# Design review: a minibinder against a DUF4258 domain-containing protein

Target, a DUF4258 domain-containing protein from unclassified Euryarchaeota (possibly a single domain of it): MLPFDIDEISIDVSKHFRNTWMRKWNWDQFDLREALREAYRVSRLGGMKWEVFVRKHGGKKLVIVYDAQTEEVFVITGAEG

Starting design, an 82-residue minibinder: QALEYLDEEENEYLEDVAQEHGIPYPLDPNDPNFKEDVERLAKIVLKMYYEVRRQPPSPENERLRRLLKAILFELFYLIVIF

Predicted starting complex, target first:
């Protein structure tokens, strides 16, 4: 279960994630939010860091920072699988 | 390399912040203190980001907010990678 309300959260992406993973996966902001909505596994890595596993045209992992104070999600990087 | 996605203004701003707080800059991934220095610097910039976020909107405030956010993204990336 995501630690935030997917319909209310502000989602931003690093230049790295946008220019590599989103480009490779042909995702826009809507695709990213929908992928997070359908996360099948969520693990806290410590502090504000989380791993989010999604299925969107294959398995993918997102590493995010969730800032509960500002209700912001920063998508830092990704991976296949 | 480390912080390669920062533009010149962002890098100069972060350098000033690091020097003010006694953190070596540029950050050297081979330094045994690298991870600790990155985390310390990230906490400092995050605190500055919260302070800017609390202020009323203005063109200057919005530019500073975006600049700090760009810096935070790169520091967060380093924290995730190392």
């Amino acid at each position: 279960m995501l630690p935030f309300d997917i319909d209310e959260i502000s989602i931003d992406v690093s230049k790295h994630f946008r220019n590599t993973w989103m480009r490779k996966w042909n995702w826009d902001q809507f695709d990213l939010r929908e992928a997070l909505r359908e996360a099948y596994r969520v693990s806290r890595l410590g502090g504000m860091k989380w791993e989010v596993f999604v299925r969107k045209h294959g398995g993918k992992k997102l590493v995010i920072v969730y800032d509960a104070q500002t209700e912001e999600v920063f998508v830092i990087t990704g991976a296949e699988g | 390399q480390a912080l390669e996605y920062l533009d010149e203004e962002e890098n100069e701003y972060l350098e000033d912040v690091a020097q003010e707080h006694g953190i070596p800059y540029p950050l050297d991934p081979n330094d045994p203190n690298f991870k600790e220095d990155v985390e310390r610097l990230a906490k400092i910039v995050l605190k500055m980001y919260y302070e800017v976020r609390r202020q009323p909107p203005s063109p200057e405030n919005e530019r500073l907010r975006r600049l700090l956010k760009a810096i935070l993204f790169e520091l967060f990336y380093l924290i995730v990678i190392f």

The site centres on the target's hydrophobic strand residues Val63, Val65, Phe74 and Ile76, which the binder covers with helix 3. The target's Asp12, Asp67 and Glu72 form an acidic rim facing binder helices 2 and 3, while a target helix bearing Lys15 and His16 meets the binder's N-terminal loop.

All structures and outcomes here are computed predictions, and none has been tested experimentally. Each variant is made from and compared with the reference, the best design up to that point.

## Helix 3 and the acidic rim

Arg66Gln changes a residue on binder helix 3 that has no lasting contact with the target. Predicted affinity is about the same, and the starting design remains the reference. Glutamine makes no lasting contact either. Binder Lys69 loses its salt bridge to target Glu72, at no evident cost.

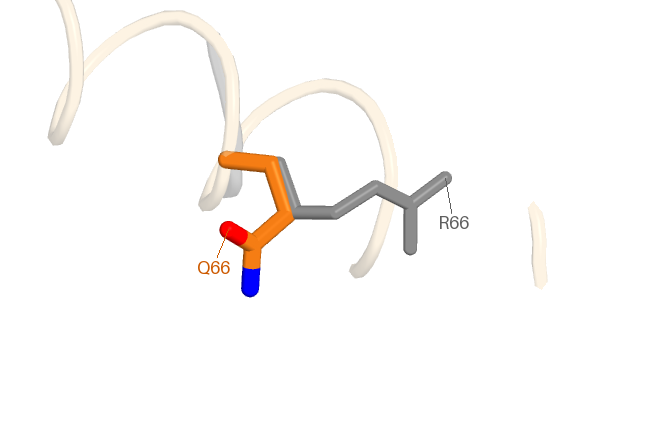
Arg66Gln, with the old side chain in gray and the new in orange; target residues, blue in close-ups, are too distant to appear here. In every panel, a dashed line is a polar contact in that particular model; the text goes by what most predictions agree on, which may be fewer bonds.

Arg53Val, on helix 2, replaces an arginine that rests against target Thr70 and forms a salt bridge with Glu72. The modelled interface holds level, so arginine stays. Valine keeps neither contact, which suggests that this ion pair contributes little, as is common where water competes for the charges.

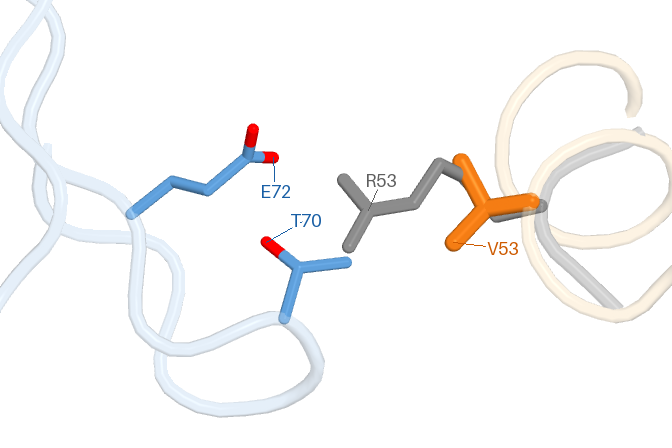
Arg53Val beside target Thr70 and Glu72.

## The strand face

Phe73Gly removes a helix 3 ring that lies across target Asp12, Val13, Ser14, Phe74 and Ile76. The result is a large predicted gain, and this variant becomes the reference. Glycine only grazes target Ser14 and Ile76, but contacts shift elsewhere. Binder Glu74 now lies against target Lys15 and hydrogen-bonds to its backbone, binder Tyr5 reaches target Asn19, and binder Ile79 leaves target Lys49. The rigid ring probably fits this spot poorly, keeping the binder from settling against the target helix.

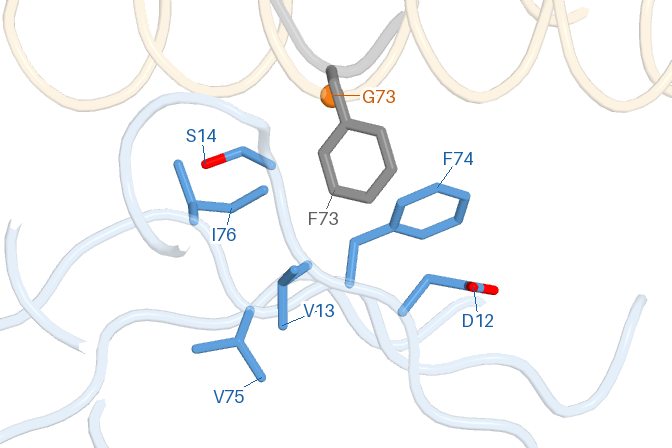
Phe73Gly among target Asp12, Val13, Ser14, Phe74 and Ile76.

One turn along, Tyr77Ser shortens a side chain that touches target His16, Ile76 and Thr77. Predicted affinity decreases, and the mutation is dropped. Serine reaches only His16. Binder Tyr5 and Val80 pick up target Thr20 and Thr77 respectively, but binder Tyr49 and Tyr50 lose contacts along the acidic rim. The tyrosine ring likely fills a space between the target's helix and strand that serine cannot span.

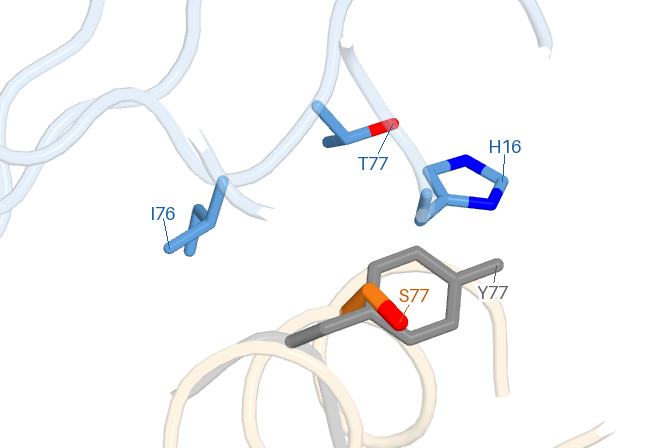
Tyr77Ser with target His16, Ile76 and Thr77.

## Around target Lys15

Glu10Met puts a neutral side chain on helix 1 where glutamate forms a salt bridge with target Lys15. The variant is expected to be a much weaker binder and is set aside. It cannot be placed on the target with confidence, so its contacts are unknown. The charge pair may help anchor this end of the binder.

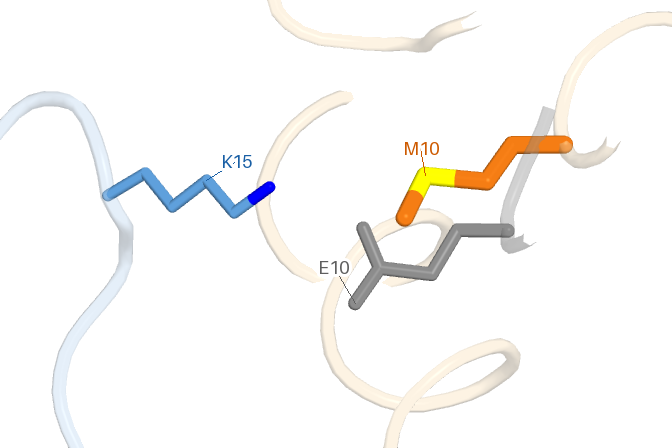
Glu10Met near target Lys15.

In the N-terminal loop, Leu6Trp enlarges a residue that just brushes target Lys15. The modelled interface deteriorates sharply, and leucine is retained. Tryptophan touches Lys15 just as lightly, while neighbouring binder Tyr5 loses its packing against target Lys15, His16 and Asn19. The bulky indole plausibly displaces the loop.

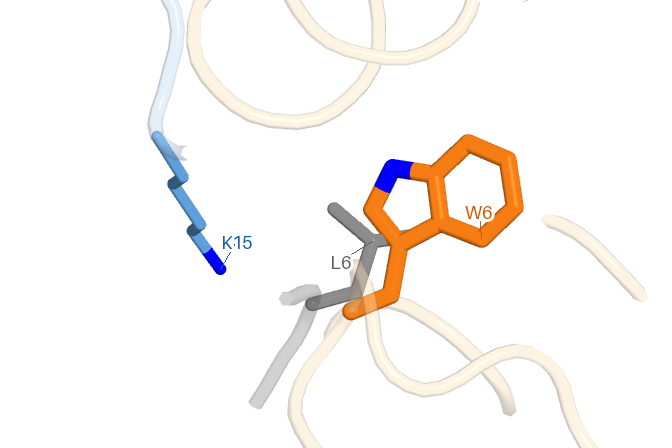
Leu6Trp next to target Lys15.

## From the rim to the hydrophobic centre

Tyr49Leu, on helix 2, replaces a tyrosine that hydrogen-bonds to target Glu72. No appreciable change in affinity is predicted, and the reference stands. Leucine has no persistent target contact, and binder Lys69 stops packing against target Asp12. The hydrogen bond appears dispensable.

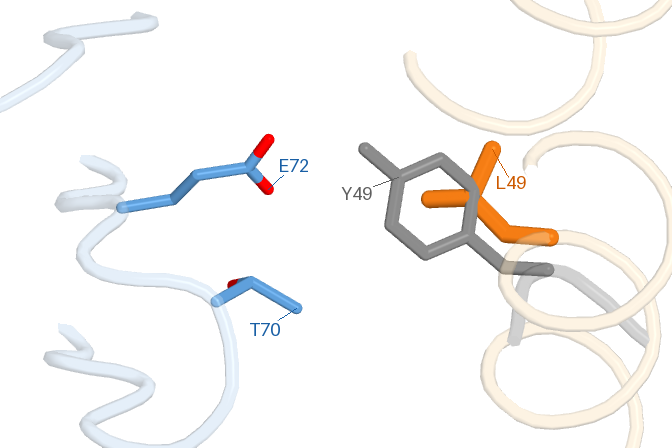
Tyr49Leu with target Thr70 and Glu72.

Phe76Trp enlarges the helix 3 ring that sits on target Val65, Phe74 and Ile76. This mutation is expected to enhance affinity, and it joins Phe73Gly in the reference. Tryptophan touches the same residues, while binder Lys69 gives up its packing against target Asp12 and its salt bridge to Glu72. No new partner explains the gain, but the broader indole may cover the hydrophobic patch more completely.

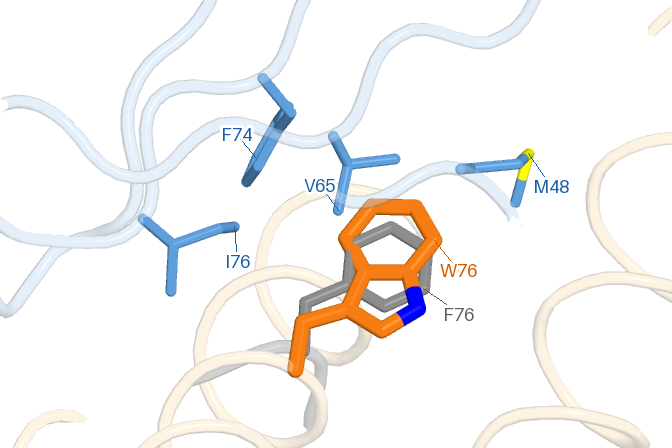
Phe76Trp against target Met48, Val65, Phe74 and Ile76.

## The target segment from Asp12 to Lys15

Glu10Arg reverses the charge of the binder glutamate paired with target Lys15. A large predicted loss follows, so glutamate stays. As with methionine, no reliable binding arrangement emerges. Arginine may repel the lysine, but since a neutral replacement also fares badly, loss of the negative charge is the simpler shared explanation.

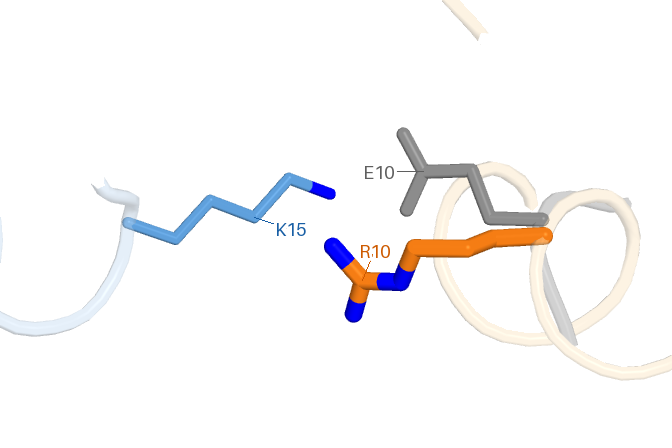
Glu10Arg, laid onto the earlier design's pose, near target Lys15.

Gly73Met restores a side chain where glycine only skims target Ser14, Phe74 and Ile76. Predicted affinity increases, and the reference now carries Met73 and Trp76. Methionine nestles against target Asp12, Val13, Ser14, Phe74 and Ile76, and binder Lys69 regains its packing with target Asp12 and its salt bridge to Glu72. The original phenylalanine has the same partners as methionine, so shape probably separates them. A flexible, unbranched chain can fill the space glycine leaves empty without wedging the proteins apart as a ring might.

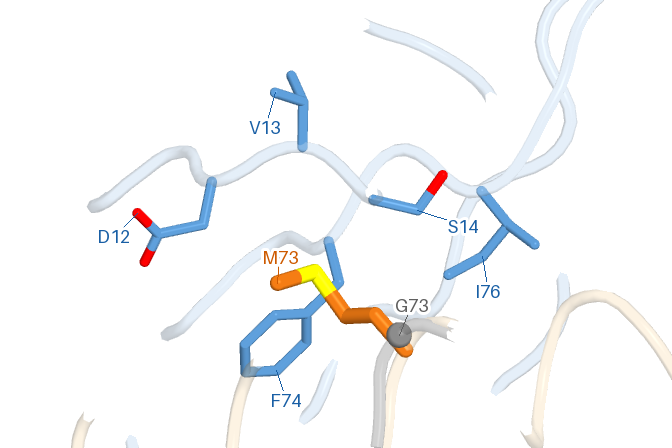
Gly73Met among target Asp12, Val13, Ser14, Phe74 and Ile76.

## The N-terminal loop and helix 2

Glu4Lys reverses a charge in the binder's loop, at a residue with no regular partner on the target. Predicted affinity hardly moves, and the mutation is not kept. Lysine also finds no partner, which may be why the charge matters little. Binder Lys69 loses its packing against target Asp12.

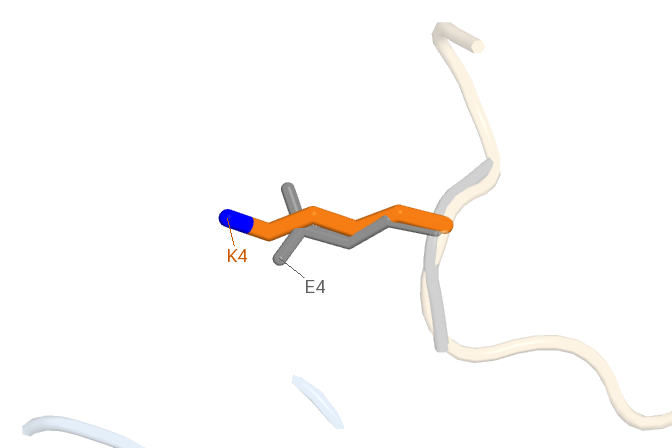
Glu4Lys, with no target residue near enough to draw.

Lys43Ala trims a helix 2 side chain that makes no sustained contact with the target. The variant is expected to bind about as well as the reference, which is unchanged. Alanine likewise stays out of the interface, and the packing of binder Lys69 against target Asp12 again lapses without apparent consequence.

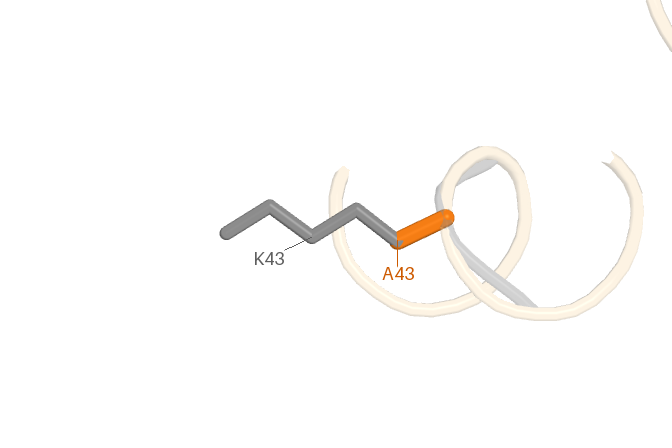
Lys43Ala, with no target residue in range.

## Polar positions along the binder's helices

Glu74Thr alters the helix 3 glutamate that lies against target Lys15 and hydrogen-bonds to the backbone of Lys15 and His16. The mutation is expected to reduce affinity and is not carried forward. Threonine makes no stable contact, and binder Tyr5 loses its packing against target Lys15, His16 and Asn19. The carboxylate probably caps exposed backbone amides at the start of the target helix, a role for which threonine is short and uncharged.

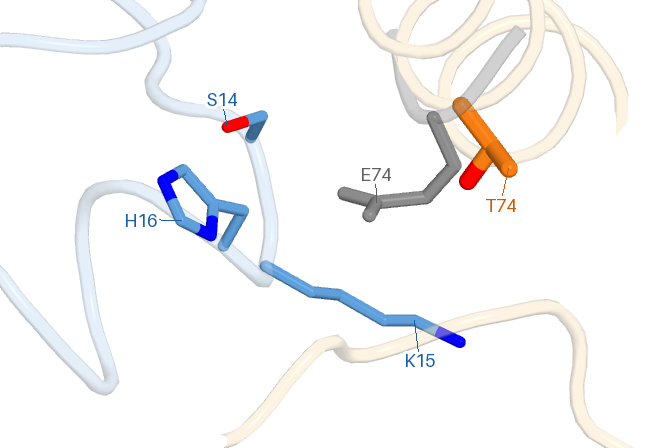
Glu74Thr beside target Ser14, Lys15 and His16.

Lys69Arg exchanges a helix 3 lysine that touches target Asp12 and Phe74 and forms salt bridges with Asp12 and Glu72. The modelled interface is about as good as before, and lysine remains. Arginine keeps the Asp12 salt bridge and the Phe74 contact but does not pair with Glu72. Either basic side chain seems adequate.

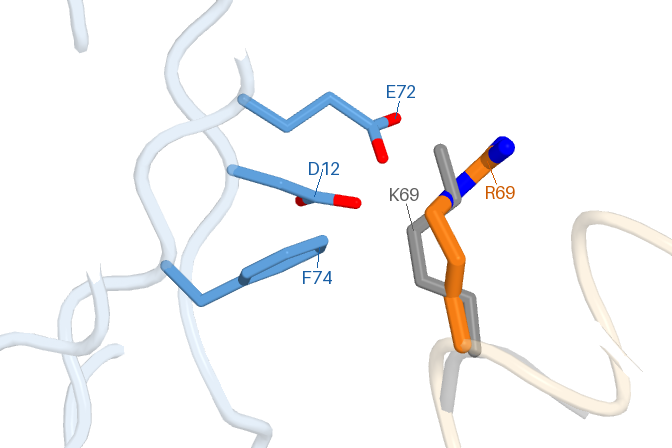
Lys69Arg with target Asp12, Glu72 and Phe74.

Glu15Lys switches the charge of a binder helix 1 residue that does not consistently touch the target. There is no clear predicted gain or loss, and the reference stands. The new lysine also lacks a target partner, which likely explains the indifference, although binder Lys69 loses its packing against target Asp12.

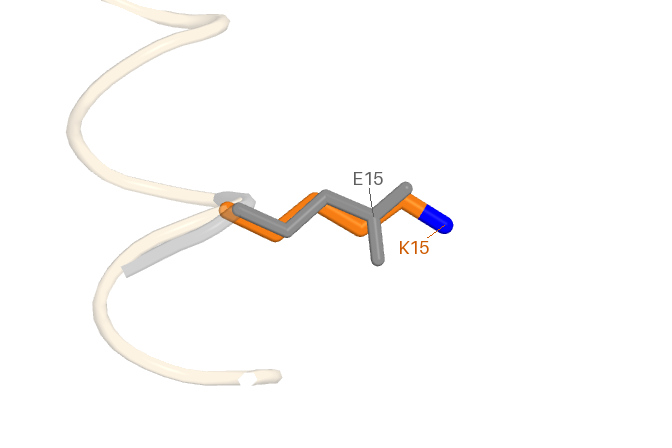
Binder mutation Glu15Lys, with no target residue close enough to show.

Arg53His replaces the helix 2 arginine that contacts target Thr70 and pairs with Glu72. Predicted affinity is essentially unchanged, so the mutation is left out. Histidine keeps the Thr70 contact without the salt bridge. Together with the valine result, this suggests that neither interaction is essential.

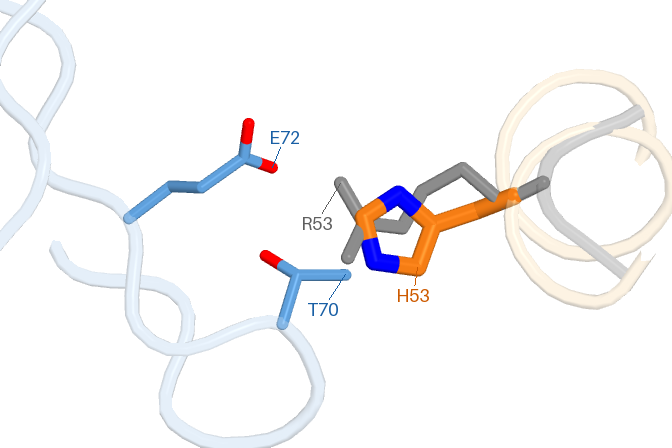
Arg53His beside target Thr70 and Glu72.

## The whole interface

The best design differs from the start by Phe73Met, reached through glycine, and Phe76Trp. It is expected to be a much stronger binder than the starting design, and its interface is modelled with confidence.

Final design: QALEYLDEEENEYLEDVAQEHGIPYPLDPNDPNFKEDVERLAKIVLKMYYEVRRQPPSPENERLRRLLKAILMELWYLIVIF

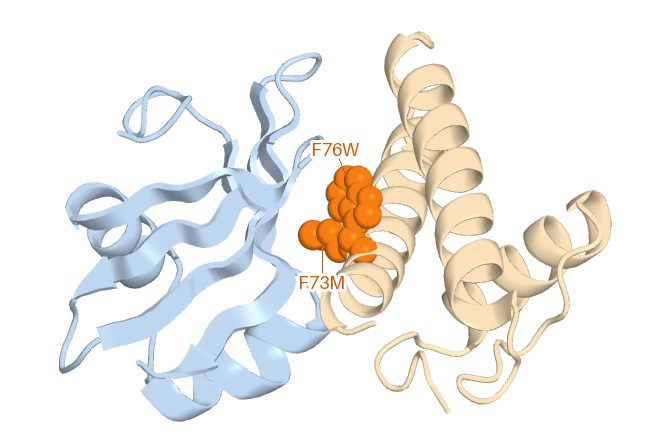
The final complex, with the target pale blue, the binder pale orange and the changed side chains, Met73 and Trp76, as orange spheres.

On the strand face, the predictions favor hydrophobic side chains matched in shape to each spot. Binder position 76 suits a broad aromatic over target Val65, Phe74 and Ile76, and position 77 suits a tyrosine spanning target His16, Ile76 and Thr77. Position 73 does best with flexible methionine, and even glycine is preferred to phenylalanine.

At the target helix, the predictions favor glutamate at binder position 10 to pair with target Lys15, and at position 74 to bond with the backbone of target Lys15 and His16. They also favor keeping binder Leu6, with Tyr5 packed against that helix. They argue against losing either carboxylate, placing a bulky ring at 6 or 73, or shrinking 77.

The acidic rim appears more forgiving. Binder position 69 accepts lysine or arginine, and positions 49 and 53 can each give up their bond to target Glu72, though these losses are untested in combination. Binder Tyr50 and Val80 contact the target but are never mutated, so their importance is unknown. The mutations at positions 4, 15, 43 and 66, outside the contact surface, leave predicted affinity about where it is.